The target was a leucine-rich repeat protein from a flowering plant (Mesangiospermae).

Target sequence: MLGSSSERDLMWNNITGSIPTEIGNIASLELLLLNGNQFSGSLPDEIGLLTKLKRLQVDENQLSGPIPISFANLTSVRHLHLNNNSFSGQIPSELSKLPNILHLLLDNNNFTGYLPPEFSNISSLRILYVPLIISNNFILYFWKL

Starting antibody Fv, with the heavy chain (HC) and light chain (LC) each numbered sequentially: VH: QVQLVQSGAEVKKPGSSVKVSCKASGGTYRYQVISWVRQAPGQGLEWMGWIILQDGITNYAQKFQGRVIITADESSNTAYMELNSLKSEDTAVYYCAKLHLLWLLTPDPSSERFRLIWGQGTMVTVSS VL: DIVLTQTPLSLPVSLGDQASISCRSSQSLNYDDDYSPLHWYLQKPGQSPKLLIYKTSNRASGVPDRFSGSGSGTDFTLKISRVEAEDLGVYFCSQLNDLPIWTFGAGTKLELK

All structures and changes in binding described here were computed, and none was checked by experiment.

The first design combined D to M at HC position 55, in CDR-H2, with P to D at LC position 100, in CDR-L3, and was expected to fall short of the starting antibody in binding the target. Neither antibody could be placed reliably on the target, so no contact explained the decline and neither substitution could be singled out. Both were dropped.

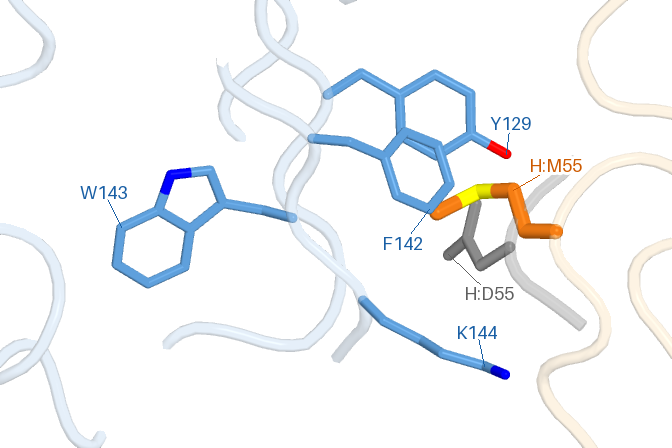
D to M at HC position 55 near target Y129, F142, W143 and K144, with the old binder laid onto the new pose; in the close-ups the old side chain is gray, the new one orange and target residues blue. These views use one predicted model apiece and draw its polar contacts as dashes; the text counts only contacts that most of the models share.

With L to S at HC position 102, in CDR-H3, and D to G at LC position 32, in CDR-L1, the predicted interaction was undermined. The pair removed a hydrophobic side chain and a negative charge, but the binding geometry stayed uncertain and their effects could not be separated. The starting antibody remained the best design so far.

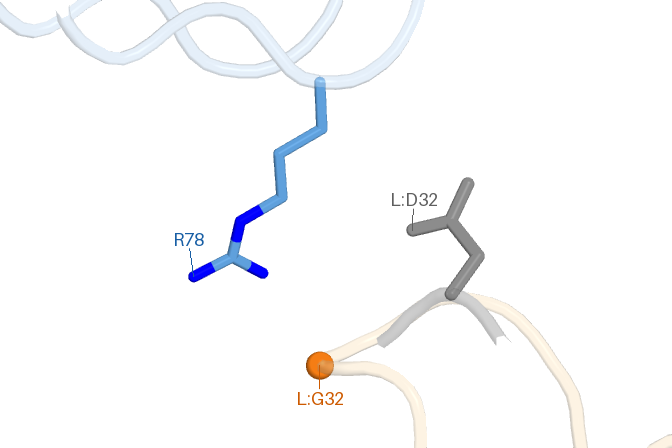
D to G at LC position 32 near target R78, with the old binder laid onto the new pose.

The variant with Y to G at HC position 31, in CDR-H1, lost predicted affinity and was set aside. Glycine removes the aromatic ring and its hydroxyl and makes a loop more flexible. Either effect might have mattered, though there were no dependable contacts to check.

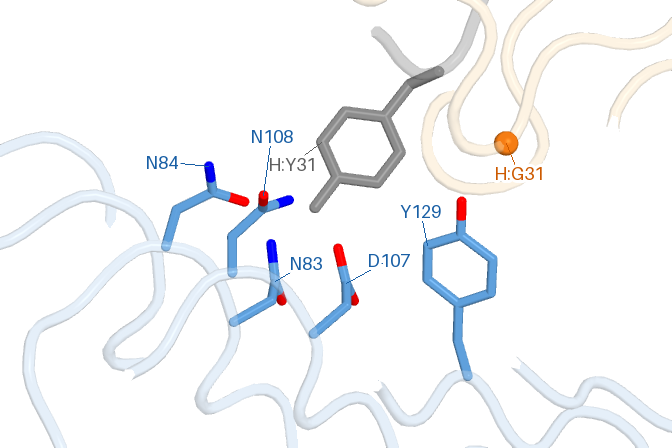
Y to G at HC position 31, with target N83, N84, D107, N108 and Y129.

Next to the starting antibody, the design with R to K at HC position 113, in CDR-H3, was predicted to bind about equally well. The substitution preserved a long, positively charged side chain, which may be why little changed. Its position on the target was still unresolved, and arginine was kept.

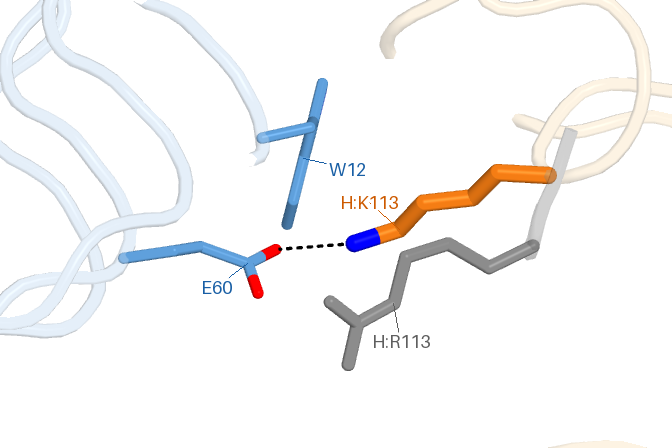
R to K at HC position 113, with target W12 and E60.

Modelling placed L to N at HC position 101, in CDR-H3, below the starting antibody. A hydrophobic side chain had become a polar amide of similar size, hinting that nonpolar character was useful here, although neither model gave trustworthy contacts. Leucine stayed.

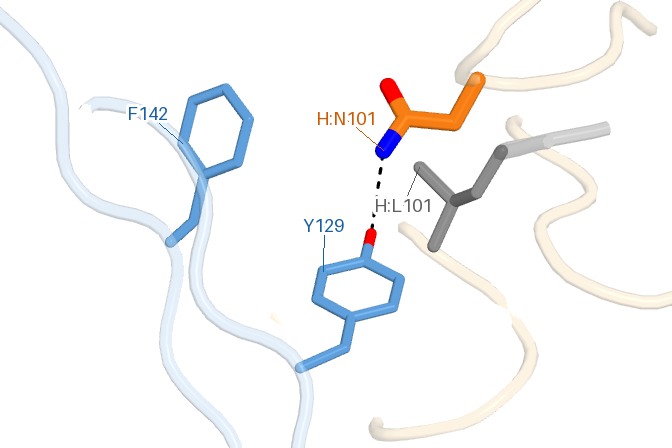
L to N at HC position 101, with target Y129 and F142.

Given Y to V at LC position 31, in CDR-L1, the next design was expected to bind less well than the starting antibody. Valine has less reach than tyrosine and no side-chain group for hydrogen bonding, but without a settled binding mode the cause was unknown. The substitution was discarded.

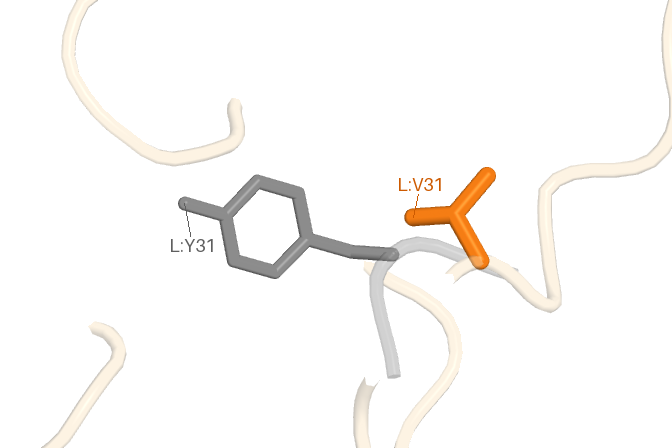
Y to V at LC position 31, with the old binder laid onto the new pose and no target residue close enough to be drawn.

Once L to Y at LC position 99 was introduced into CDR-L3, the computed interaction weakened. The larger, flatter ring may have fitted less well than the branched leucine, but the complex was too uncertain to show this. Leucine was retained.

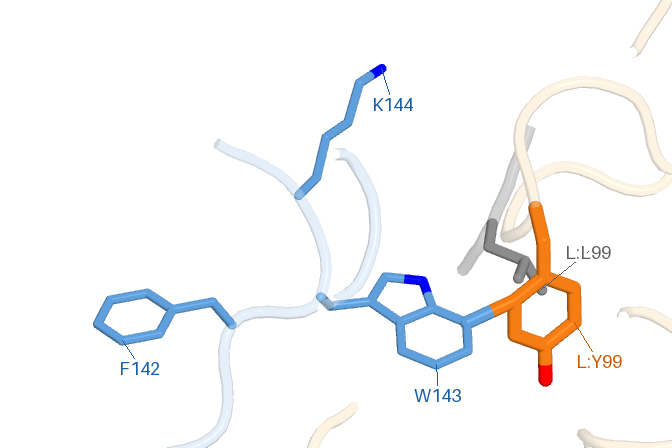
L to Y at LC position 99, with target F142, W143 and K144.

The variant with Y to H at HC position 31 roughly kept the predicted affinity of the starting antibody. Again the orientation on the target was unclear. Since histidine was tolerated where glycine was not, a ring capable of hydrogen bonding may have been what this CDR-H1 position needed. Tyrosine stayed in place.

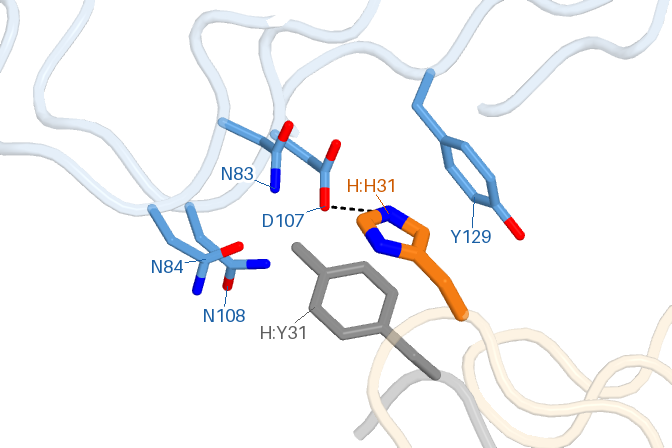
Y to H at HC position 31, with target N83, N84, D107, N108 and Y129.

Compared with the starting antibody, a design carrying H to N at HC position 100 and D to R at HC position 108, both in CDR-H3, was predicted to bind far better. The antibody now took up a well-defined position. HC R108 formed salt bridges with target E7 and D9, on an acidic stretch of strand that would be expected to repel the original aspartate, while HC N100 made no consistent contact with the target. The charge reversal was thus the more obvious explanation, but neither substitution was tried alone. Both were carried forward in the new best design so far.

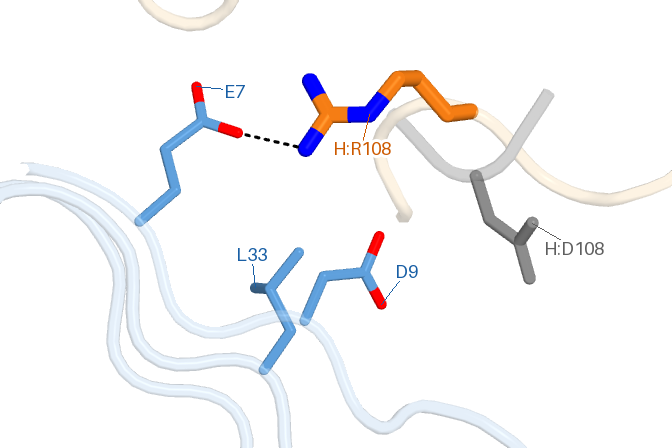
D to R at HC position 108 with target E7, D9 and L33, the old binder laid onto the new pose.

On that background, I to N at HC position 52, in CDR-H2, ranked below the best design so far in predicted binding. The isoleucine had only grazed target Y129, whereas the asparagine lay against target F142. Nearby, HC Q54 came to rest on target L140, but HC D55 lost its hydrogen bond to target Y129. The new packing apparently did not make up for that bond, and isoleucine may have helped hold the loop in place. The substitution was dropped.

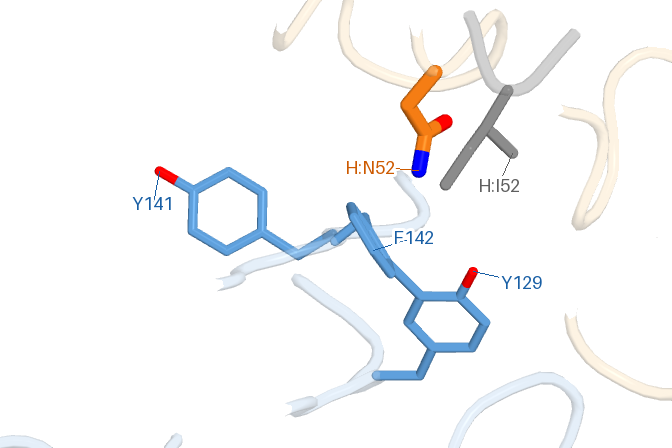
I to N at HC position 52, with target Y129, Y141 and F142.

Given R to T at HC position 30, in CDR-H1, and L to Q at HC position 105, in CDR-H3, the variant was expected to fall far short of the best design so far. HC R30 had hydrogen-bonded to target N108. HC L105 had nestled against target H81 and I127 while its backbone hydrogen-bonded to target R55. After the substitutions, the antibody could no longer be positioned reliably. Threonine may have been too short to reach N108, and glutamine too polar to replace the leucine's packing, but the loss could not be assigned to either. Neither was kept.

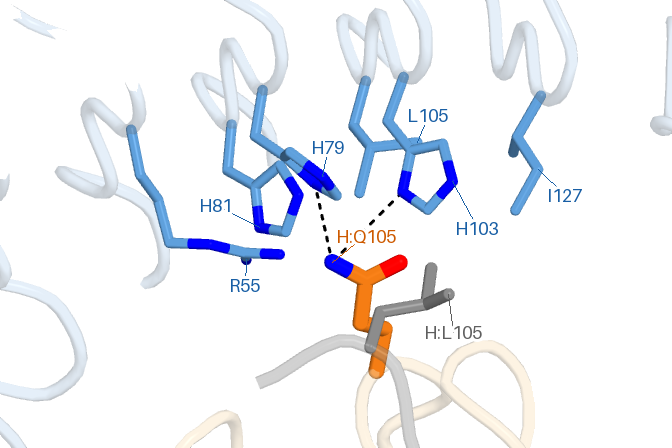
L to Q at HC position 105, with target R55, H79, H81, H103, L105 and I127.

With W to N at HC position 103, in CDR-H3, the modelled interaction was strengthened. The tryptophan had rested against target W12, which the smaller asparagine only brushed, so the contacts did not explain the improvement. Removing a bulky ring may have let the loop settle more comfortably. This became the best design so far.

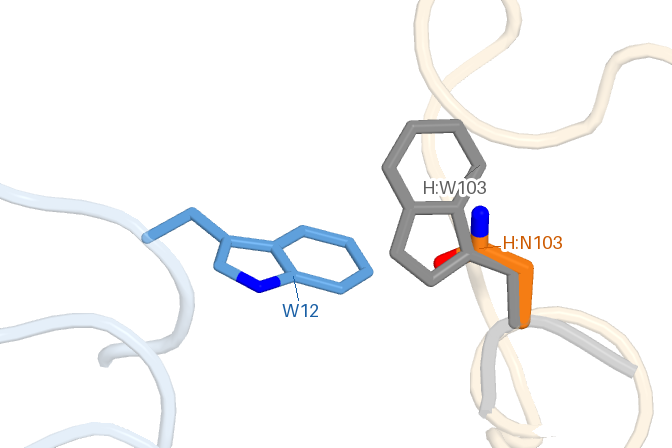
W to N at HC position 103, with target W12.

The variant that added P to V at HC position 109, also in CDR-H3, gained predicted affinity. Valine lay against target W12, as proline had. Elsewhere, LC D98 gained packing against target I127, and HC R108 gave up its salt bridge to target D9 while keeping the one to E7. Valine retains a small nonpolar surface but lifts proline's backbone constraint, which may have allowed a better overall fit. It was carried forward with the three earlier CDR-H3 substitutions.

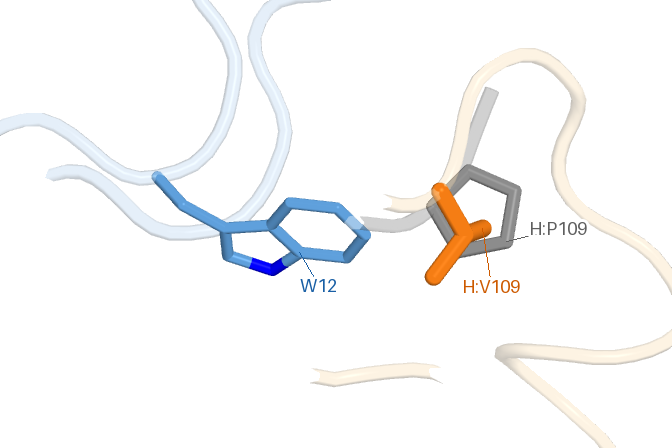
P to V at HC position 109, with target W12.

Next to this best design so far, D to A at LC position 33, in CDR-L1, was predicted to bind about as well. The aspartate's salt bridge to target K54 disappeared and alanine found no steady partner, while HC Y31 picked up packing against target Y129. The salt bridge therefore seemed dispensable, perhaps because water competed for the charges or because the new packing compensated. Aspartate was retained.

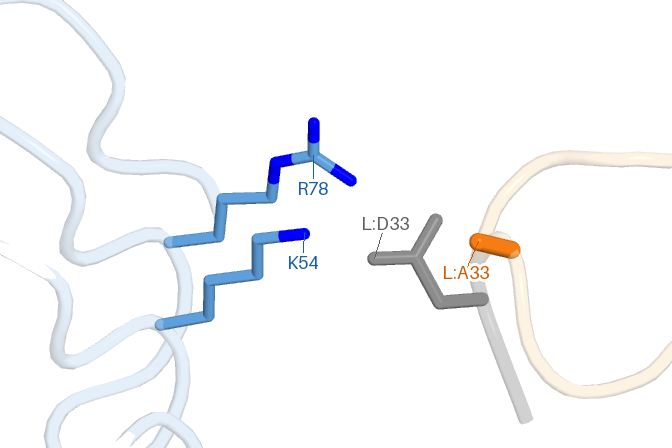
D to A at LC position 33, with target K54 and R78.

The calculations put T to H at HC position 106, in CDR-H3, far below the best design so far. Threonine had lain against target M11 and hydrogen-bonded to target Q57. Histidine instead pressed against Q57 and bonded to target D59, and HC V109 lost its contact with target W12. New packing appeared between HC I57 and target F142, HC P107 and target L33, and LC Y31 and target R126, but did not rescue the design. The larger ring probably shifted the loop away from M11 and W12, so threonine was kept.

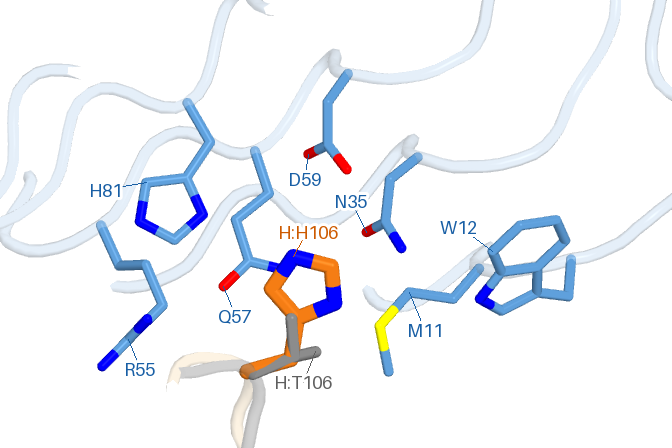
T to H at HC position 106, with target M11, W12, N35, R55, Q57, D59 and H81.

Given N to D at LC position 30, in CDR-L1, and L to I at LC position 96, in CDR-L3, the variant was expected to roughly equal the best design so far. Neither position engaged the target consistently before or after, which fitted the neutral result. HC Y31 again met target Y129, and HC I57 lost its packing against target L140. The pair was not adopted.

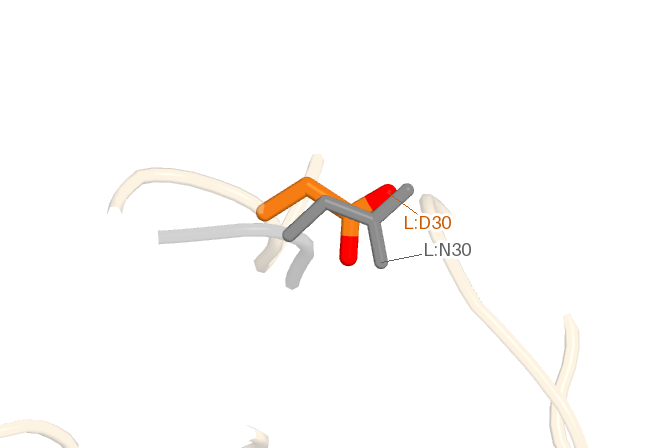
N to D at LC position 30, with no target residue close enough to be drawn.

Once D to Q at LC position 32 was made in CDR-L1, the predicted interaction was largely preserved. The aspartate had formed a salt bridge with target R55 and a hydrogen bond with target H79, whereas glutamine made only glancing contact with target H103. HC Y31 once more leaned on target Y129. The charge at this position appeared to be replaceable, though the contacts did not fully explain why. The substitution was not taken up.

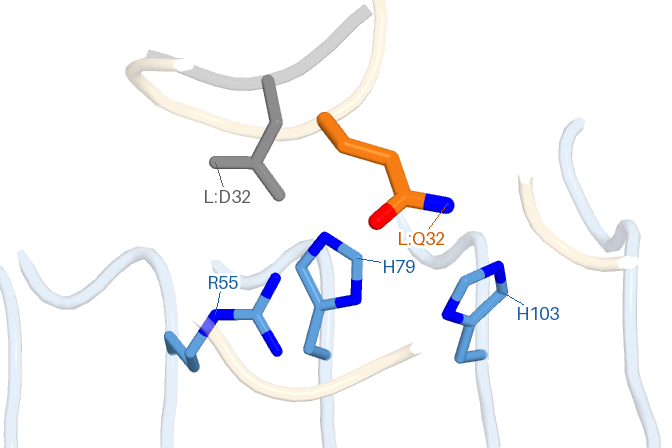
D to Q at LC position 32, with target R55, H79 and H103.

The best design overall carried four substitutions, all in HC CDR-H3: H to N at position 100, W to N at position 103, D to R at position 108 and P to V at position 109. It was predicted to bind far better than the starting antibody, and its interface was modelled with confidence.

Final sequence: VH: QVQLVQSGAEVKKPGSSVKVSCKASGGTYRYQVISWVRQAPGQGLEWMGWIILQDGITNYAQKFQGRVIITADESSNTAYMELNSLKSEDTAVYYCAKLNLLNLLTPRVSSERFRLIWGQGTMVTVSS VL: DIVLTQTPLSLPVSLGDQASISCRSSQSLNYDDDYSPLHWYLQKPGQSPKLLIYKTSNRASGVPDRFSGSGSGTDFTLKISRVEAEDLGVYFCSQLNDLPIWTFGAGTKLELK

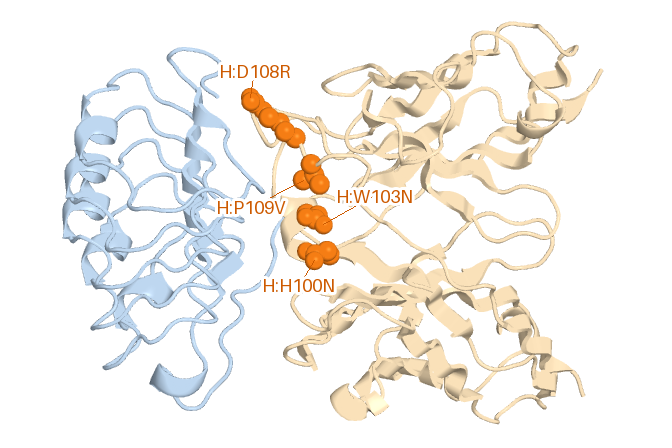
The whole final complex, with the target in pale blue, the binder in pale orange and the side chains that differ from the start as orange spheres.

The predictions favored a CDR-H3 that matched the target's strands and the adjoining loop at M11 and W12. That meant a positive side chain at HC 108 facing acidic target E7, a small polar threonine at HC 106 for target M11 and Q57, and valine over proline at HC 109 against target W12. Leucines at HC 101 and 105 covered target Y129 and I127, with the HC 105 backbone bonding to target R55. At HC 103, a small polar residue was preferred to tryptophan.

Around this loop, the models favored a hydrogen-bonding ring at HC 31, where tyrosine engaged target N83, N84, D107 and N108. HC R30 also bonded to target N108, and HC D55 to target Y129. Nonpolar surfaces from HC W50, LC L99 and LC P100 met target W143, while LC D98 paired with target R126 and H103. The salt bridges from LC D32 and D33 could each be given up at little predicted cost.

The substitutions to avoid, by these predictions, were histidine at HC 106, glycine at HC 31, asparagine at HC 52 or 101, valine at LC 31 and tyrosine at LC 99. All but the histidine and the HC 52 asparagine were tried before the binding mode was defined, so their structural basis was less certain. Shortening HC R30 while making HC L105 polar was also strongly disfavored.